# Reading an Epitope: An Antibody Against an Ead/Ea22-like Protein

## The W28 loop and its neighbours

W28 is the landmark of this site: a broad aromatic side chain in a loop between two strands of the target. Positive charges (R25, K27) sit close by, F53 lies in another loop, and a helix offers V58 and D59. The target is an Ead/Ea22-like family protein from Grisebachstrassevirus, and the binder is an antibody Fv with a heavy and a light chain. Structures and outcomes alike come from computer modelling, not from measurement.

Target: MTEEELEKIRKVAASAAKGPWKVGRDKWGNLIVYSPSIRNGMNNGGEIAELEFTTTQVDDANFIANARQDIPKLLDEIERLNSIIRELK

Starting binder: VH: EVQLVQSGPEVKKPGASIKVSCRASGYTFTRYLITWVRQAPGQGLEWMGWIYSYNGLKNSAQKFQGRVTMTTDTSTSTAYMEVRSLRSDDTAVYYCARRIVSSSLEPKEDYWGQGTLVTVSS VL: DIVMTQSPLSLPVTLGQPASISCRSSRGDPYTNDDTYVNWFQQRPGQSPRRLIHNIVYRDSGVPDRFSGSGSRTDFTLKISRVEAEDVGVYYCMQLGYLSYTFGQGTKVEIK

Structure prediction before any mutation:
Amino acid sequence: MTEEELEKIRKVAASAAKGPWKVGRDKWGNLIVYSPSIRNGMNNGGEIAELEFTTTQVDDANFIANARQDIPKLLDEIERLNSIIRELK
Amino acid sequence: EVQLVQSGPEVKKPGASIKVSCRASGYTFTRYLITWVRQAPGQGLEWMGWIYSYNGLKNSAQKFQGRVTMTTDTSTSTAYMEVRSLRSDDTAVYYCARRIVSSSLEPKEDYWGQGTLVTVSS
Amino acid sequence: DIVMTQSPLSLPVTLGQPASISCRSSRGDPYTNDDTYVNWFQQRPGQSPRRLIHNIVYRDSGVPDRFSGSGSRTDFTLKISRVEAEDVGVYYCMQLGYLSYTFGQGTKVEIK
């Protein structure tokens, strides 16, 4: 990946709602992804996405929620590896 | 305005099957689950399963898997629940109810059918 | 395999007095980080059940404010601040799981 591509991804991740994100349910029982850090009381704010009722809805919700934490970790690891490569050249 | 109207009471012999109908009106049938709940005389509520007419998904309680078939007919907004190989302990009132499962603007209110008494006796 | 356990199973009350019904889940919902989604239902004699409370605390439309719900994780309570004659019936908690629902055994409320 180019440095430009990595910076674009980092900017998207930095601009998204504050993490971590979690899987939960709204007040009507629909599966959602939400941010506990932004939420102001039970079912009050912080909702990121609501999932459709499908066979994969829980897996989809968990993928979305975990990506909030995992993408920054992967970007940090890529930067660490790129720094090593720069020092060898 | 929202109604769930179930088929009438039935008496069955052990080993027979029963198919209970639940006709929905006053709302968009494909936006909600239909859940099936039964209640043996003097006993509590027991969840049997749900069916989602939008995509054909369904799930039944493990106790009923293999004996229960749930279907829908979207052209008539009707749900069906069939119990095969009836036993005397299947004597119960069988309810259908709607459940919201969409993030749509659809109404969230809980509605139940009137119940269908099924009596299994020799 | 979630089990919902209600206490008491029979609750004789005096008109105008408070009533409290407990419900305990054997486990939280693992798919939502052990946050538990619980509804409360009322079944008056000879009637279909109706939902009173959704998601632990929210009264459904048309439910009198003498009904309130509380709880978290595995322990939940339905309270009636002042019991009226129309409150006679059986009350059920229900946990919404991943693809299944689980009812408690029911609590029969009677006027003594």

Residues are numbered sequentially along each chain. The reference is the best design so far, beginning with the starting binder. A variant replaces it only when predicted to be better.

Round 1. Heavy N55 (CDR-H2) hydrogen-bonds to the backbone of target F53. Light Y37 (CDR-L1) lies against R25, K27, W28 and G29, and bonds to the backbone of K27 and G29. Light L96 (CDR-L3) rests on R25 and G29. Rank the swaps heavy N55H, light Y37M and light L96I, made together, against the reference: which binds the target more strongly?

Result: The reference is predicted to bind more strongly, so it stays. Heavy H55 turns to E52, light M37 loses K27 and both backbone bonds, and light I96 only grazes R25. Methionine has no hydroxyl to replace tyrosine's, a likely part of the loss, but the three swaps are not separated.

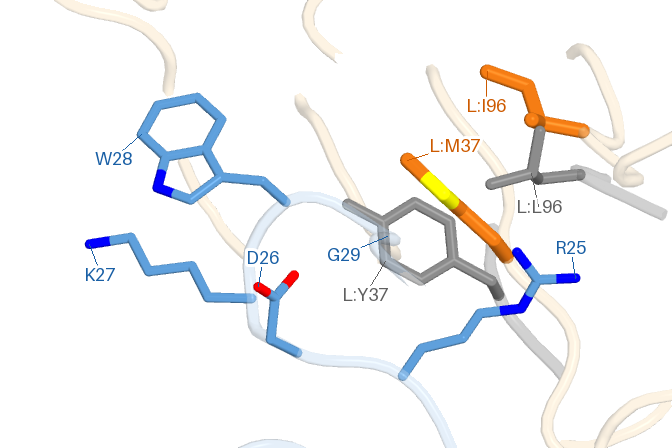
Light Y37M and L96I near target R25, D26, K27, W28 and G29, with old side chains gray, new ones orange and target residues blue. Dashes in these pictures mark polar contacts in a single prediction; only those that persist from model to model count as bonds in the text.

Round 2. Heavy K108 (CDR-H3) lies against target W28. Suppose heavy K108D were introduced into the binder. What would happen to its binding?

Result: It would probably weaken, on the model's prediction; the reference stays. D108 still touches W28, so the contacts don't explain the loss. One inference is that a negative charge suits this spot less well than a positive one.

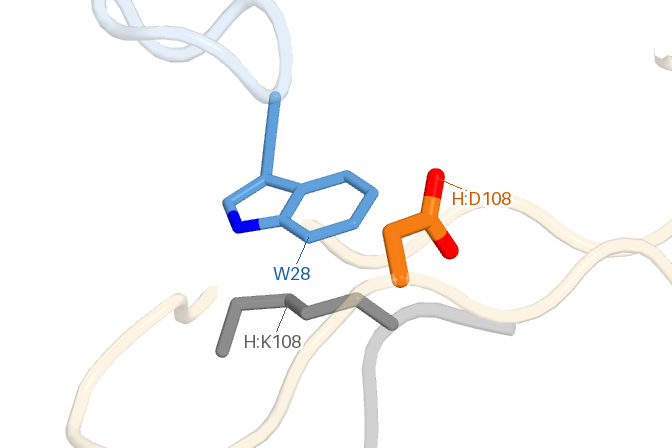
Heavy K108D beside target W28.

Round 3. Light D29 (CDR-L1) forms a salt bridge with target R25. For the light D29N variant, indicate the direction of any change in binding to the target.

Result: Downward: binding is predicted to deteriorate, and the reference stays. N29 has no steady contact, and nearby light I56 and Y58 lose their hold on M42. Probably the missing charge matters, since neutral asparagine cannot form a salt bridge with R25.

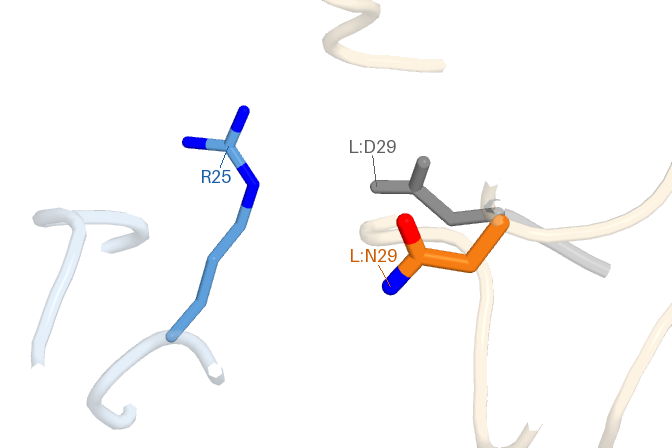
Light D29N beside target R25.

Round 4. Light D35 (CDR-L1) only just reaches target Y34, while light G97 (CDR-L3) hydrogen-bonds to R25 through its own backbone. Rank light D35E with light G97L against the reference: which binds the target more strongly?

Result: The variant is predicted to be stronger and becomes the reference. E35 now hydrogen-bonds to Y34. L97 has no steady contact, but the backbone of light Y98 takes over the bond to R25, and its side chain bonds to D59. The D29 salt bridge disappears, so it is not indispensable. Glutamate's extra length plausibly helps it reach Y34, though the two swaps came together.

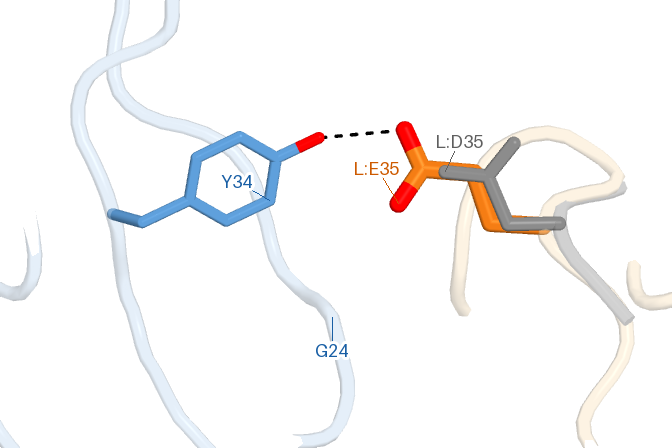
Light D35E near target G24 and Y34.

## The light-chain face

Round 5. Light Y31 (CDR-L1) rests on target V58, and its neighbour light T32 touches V23 and G24. Suppose light Y31R and light T32I were introduced into the binder. What would happen to its binding?

Result: It would be expected to weaken, and the reference stays. R31 keeps V58 and adds a backbone bond to N62, while I32 touches V23 and V58. However, light E35 loses its bond to Y34 and light Y37 loses K27. These losses may outweigh new heavy-chain contacts with E52; the pair is not separated.

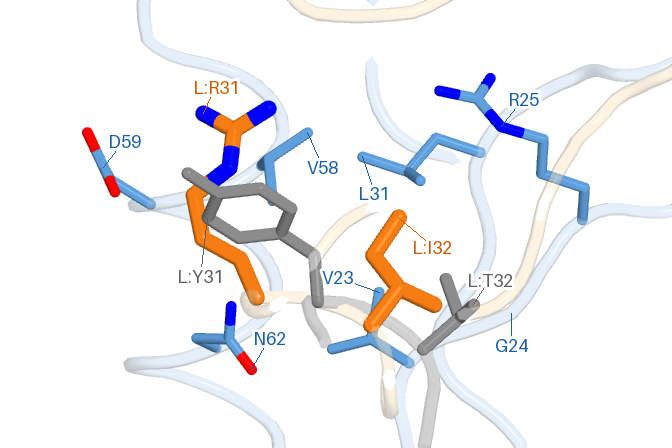
Light T32I and Y31R near target V23, G24, R25, L31, V58, D59 and N62.

Round 6. Light E35 hydrogen-bonds to target Y34. Light H54, a framework residue, lies against K27 and W28, and light N55 (CDR-L2) touches K27 and bonds to N43. For the variant carrying light E35L, H54F and N55D, indicate the direction of any change in binding to the target.

Result: Sharply downward: binding is predicted to deteriorate by a large margin, and the reference stays. The model cannot place this variant reliably, so its new contacts are unknown. Leucine's side chain cannot make E35's hydrogen bond, a plausible contribution, but no single swap can be blamed.

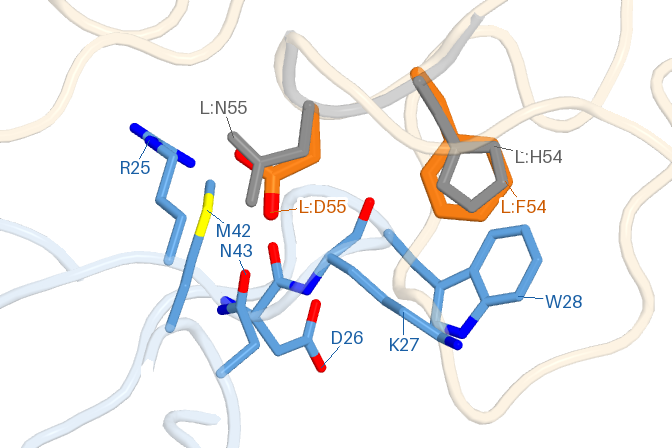
Light N55D and H54F near target R25, D26, K27, W28, M42 and N43, with the variant laid onto the earlier design's pose.

Round 7. Light N55 touches target K27 and bonds to N43. Light Y98 (CDR-L3) rests on V58 and D59, bonds to D59, and makes a backbone bond to R25. Rank light N55H with light Y98R against the reference: which binds the target more strongly?

Result: Neither; the model predicts them to be about equal, and the reference stays. H55 touches R25 and K27 and bonds to the backbone of D26. R98 keeps V58 and the backbone bond to R25, and forms a salt bridge with D59. Arginine's positive charge probably stands in for tyrosine's hydrogen bond.

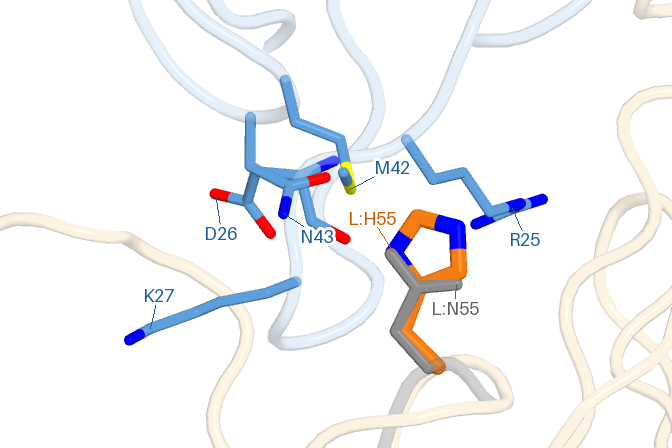
Light N55H near target R25, D26, K27, M42 and N43.

Round 8. Heavy I100 (CDR-H3) grazes target W28 and N30, and light E35 bonds to Y34. Suppose heavy I100P and light E35D were introduced into the binder. What would happen to its binding?

Result: It would probably weaken, by prediction, and the reference stays. P100 has no steady contact, and D35 only brushes G24 and Y34. Aspartate is shorter than glutamate, which may explain the lost bond, but the paired swap leaves the proline's share open.

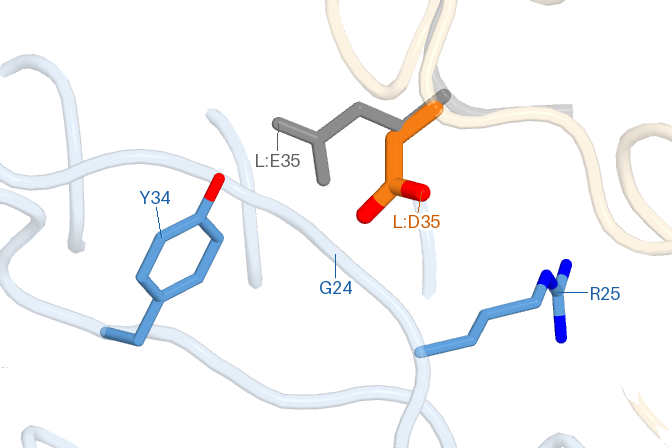
Light E35D near target G24, R25 and Y34.

Round 9. Light E35 is again the residue in question, with its hydrogen bond to target Y34. For the light E35G variant, indicate the direction of any change in binding to the target.

Result: Downward: binding is predicted to deteriorate, and the reference stays. G35 has no steady contact. Light N33 gains contact with K22 and bonds to V23, apparently without compensating. With only this position changed, the likeliest reason is simple: glycine has no side chain to reach Y34.

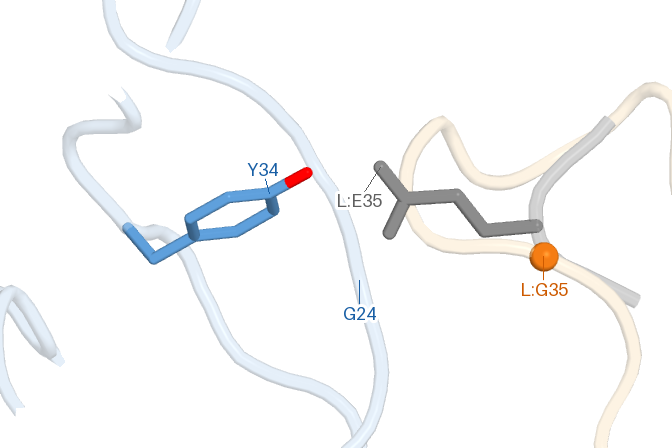
Light E35G near target G24 and Y34.

## The heavy-chain loops and the V58 patch

Round 10. Heavy L105 (CDR-H3) has no steady contact with the target. Rank heavy L105V against the reference: which binds the target more strongly?

Result: The variant is predicted to be stronger and becomes the reference. V105 does not touch the target either, but heavy I100 now rests on W28. The effect seems indirect, perhaps through the loop, and the contacts say no more than that.

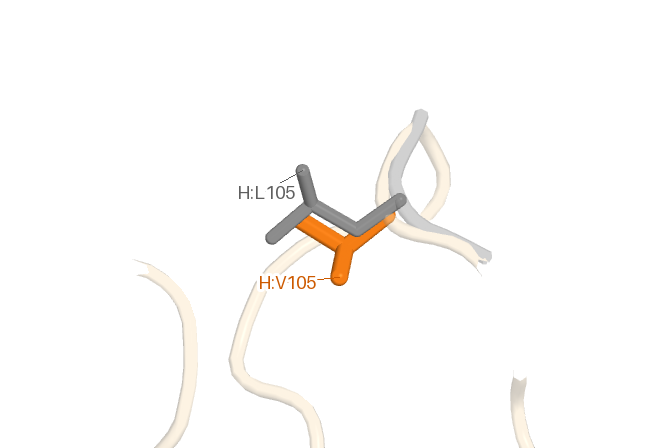
Heavy L105V, with no target residue close enough to be drawn.

Round 11. Light Y31 rests on target V58. Suppose light Y31L were introduced into the binder. What would happen to its binding?

Result: Probably little change at all, by prediction; the reference stays. L31 keeps V58 and adds V23, and light L99 reaches F53. Against that, light Y98 loses D59 and heavy R99 loses a bond to the backbone of G29. A large, greasy side chain probably still suits V58.

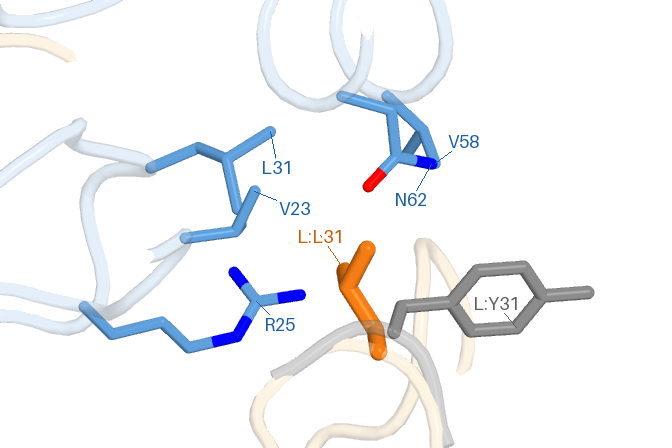
Light Y31L near target V23, R25, L31, V58 and N62.

Round 12. Heavy Y54 and K58 (both CDR-H2) graze target E52 and T55 respectively, while heavy I100 rests on W28. For the variant carrying heavy Y54K, K58N and I100P, indicate the direction of any change in binding to the target.

Result: Upward: binding is predicted to improve, and this variant becomes the reference. K54 has no steady contact, N58 still grazes T55, and P100 only brushes N30. Heavy N55 and V101 lose contacts with F53. Heavy R99, however, gains a bond to the backbone of W28 and no longer crowds the like-charged R25. That relief may help, but the three swaps share the credit.

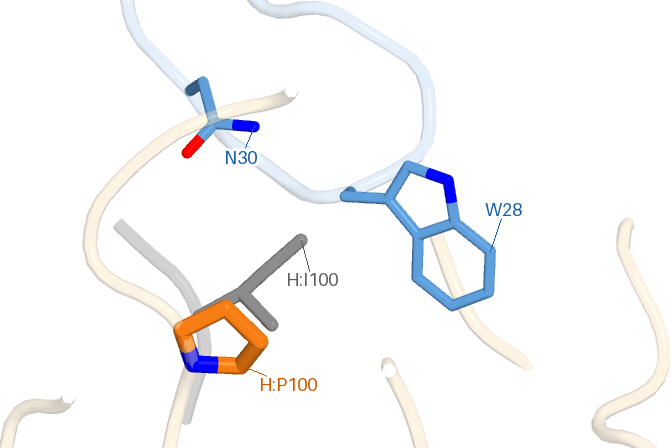
Heavy I100P near target W28 and N30.

Round 13. Heavy S102 (CDR-H3) grazes target N30 and E50. Rank heavy S102D against the reference: which binds the target more strongly?

Result: Neither; they are predicted to be about equivalent, and the reference stays. D102 places a negative charge near the negative E50, but heavy R99 bonds to N30 and heavy V101 regains F53. Those gains may offset the repulsion.

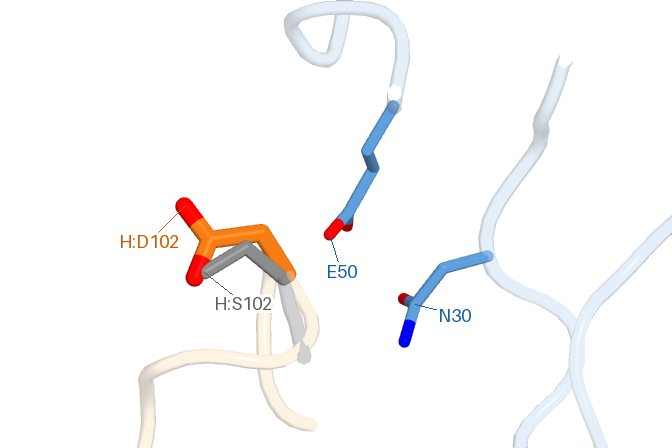
Heavy S102D near target N30 and E50.

Round 14. Light Y31 still rests on target V58. Suppose light Y31V were introduced into the binder. What would happen to its binding?

Result: It would be expected to weaken, and the reference stays. V31 touches V23 and V58, yet light H54 loses K27 and light Y98 loses D59. Valine is smaller than tyrosine or leucine, so it may fill the patch less well.

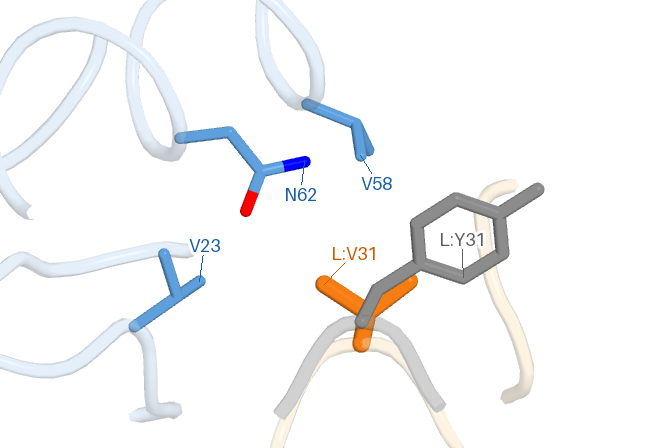
Light Y31V near target V23, V58 and N62.

## F53 and the K27–N43 patch

Round 15. Heavy L57 (CDR-H2) grazes target F53, T54 and T55. For the heavy L57M variant, indicate the direction of any change in binding to the target.

Result: No clear direction: binding is predicted to stay about the same, and so does the reference. M57 touches the same three residues more firmly. Leucine and methionine are similar in size and greasiness, which probably explains the small effect.

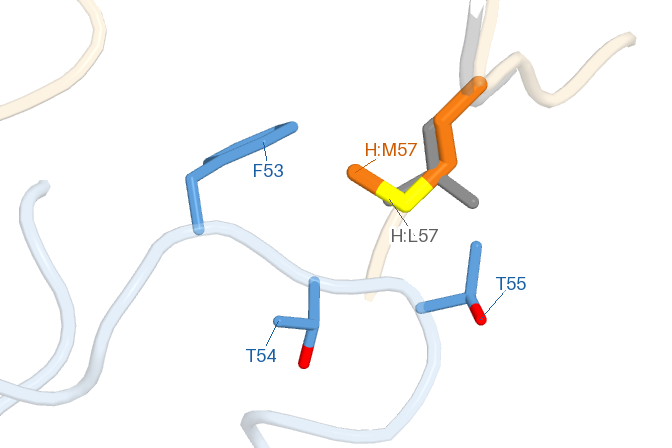
Heavy L57M near target F53, T54 and T55.

Round 16. Light Y58 (CDR-L2) lies against target K27 and N43 and bonds to N43. Light Y98 rests on V58 and D59, and bonds to D59. Rank light Y58V with light Y98F against the reference: which binds the target more strongly?

Result: The reference, by a large predicted margin, so it stays. The variant cannot be placed reliably, and its contacts are unknown. Both swaps remove a tyrosine hydroxyl, so lost hydrogen bonds are a reasonable suspicion, but the two are not separated.

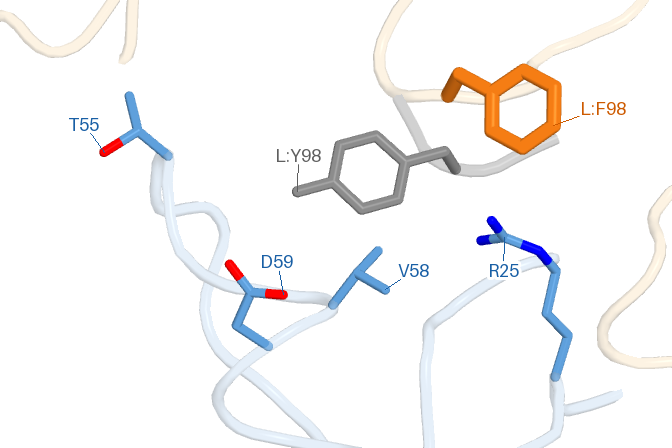
Light Y98F near target R25, T55, V58 and D59.

Round 17. Light Y37 lies across target R25, K27, W28 and G29, and bonds to the backbone of the last three. Light Y58 and Y98 hold N43 and D59 as before. Suppose light Y37L, Y58A and Y98F were introduced into the binder. What would happen to its binding?

Result: It would be expected to weaken greatly, and the reference stays. The whole pose shifts. L37 touches K27 and N43, A58 has no steady contact, and F98 only grazes R25. Losing three hydroxyls at once probably costs much of the polar grip, with no way to divide the blame.

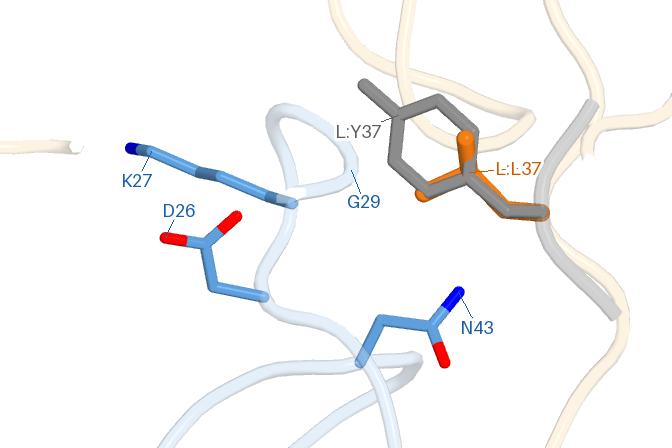
Light Y37L near target D26, K27, G29 and N43, with the old binder laid onto the new pose.

Round 18. Heavy L33 (CDR-H1) rests on target F53, heavy S102 grazes N30 and E50, and light Y58 holds K27 and N43. For the variant carrying heavy L33F, heavy S102D and light Y58Q, indicate the direction of any change in binding to the target.

Result: Sharply downward: a large loss of binding is predicted, and the reference stays. The model finds no reliable placement, so the contacts cannot explain why. S102D alone made little difference, which hints at the other two swaps or at the combination.

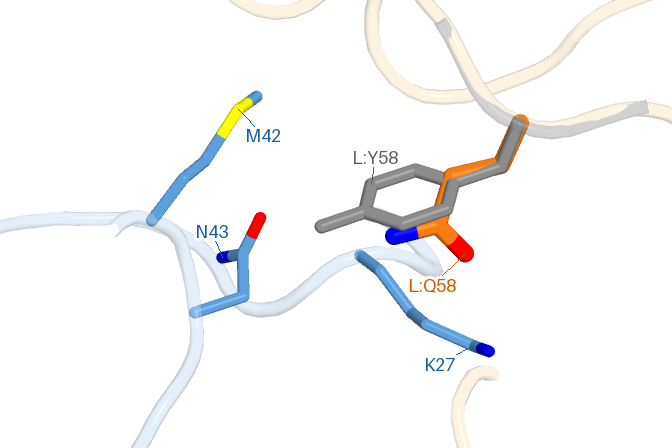
Light Y58Q near target K27, M42 and N43, with the variant laid onto the earlier design's pose.

## The finished interface and what the target wants

The best design is the round 12 variant. It carries heavy Y54K, K58N, I100P and L105V with light D35E and G97L, and is predicted to bind far more strongly than the starting binder.

Final binder: VH: EVQLVQSGPEVKKPGASIKVSCRASGYTFTRYLITWVRQAPGQGLEWMGWIYSKNGLNNSAQKFQGRVTMTTDTSTSTAYMEVRSLRSDDTAVYYCARRPVSSSVEPKEDYWGQGTLVTVSS VL: DIVMTQSPLSLPVTLGQPASISCRSSRGDPYTNDETYVNWFQQRPGQSPRRLIHNIVYRDSGVPDRFSGSGSRTDFTLKISRVEAEDVGVYYCMQLLYLSYTFGQGTKVEIK

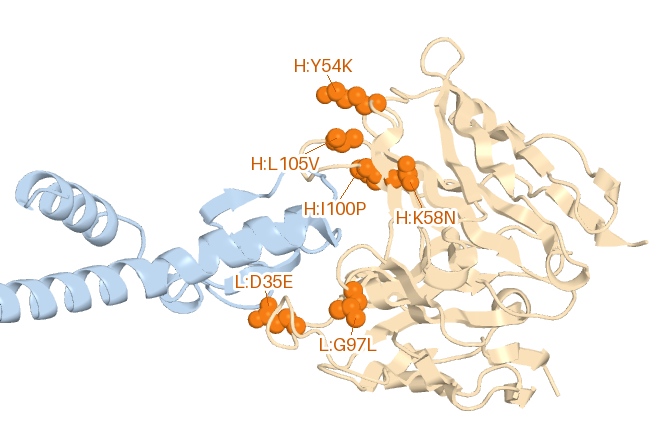
The whole final complex, with the target pale blue, the binder pale orange and side chains that differ from the start shown as orange spheres.

The predictions favor a light chain that does most of the gripping. Tyrosines at light 37, 58 and 98 combine an aromatic face with hydrogen bonds around W28, N43 and D59. Every variant that changed light 37 or 58 is predicted to be worse, though always alongside other swaps. Light 98 seems to tolerate arginine, which can pair with D59; phenylalanine appears only in combinations that fail badly.

Light 35 favors glutamate, long enough to bond to Y34; glycine alone is predicted to weaken binding, and the shorter aspartate also loses that bond. Light 31 wants a large side chain against V58: tyrosine and leucine look equivalent, valine weaker.

On the heavy chain, L33, W50 and Y52 cover F53, R99 bonds to the backbone of W28 and G29, and K108 favors a positive charge beside W28. Position 57 accepts leucine or methionine. Proline at 100 depends on its companions, and position 105 shows that a residue without target contact can still matter.

What to avoid, then, is stripping hydroxyls from the light-chain tyrosines, shortening light E35, or reversing the charge at heavy K108.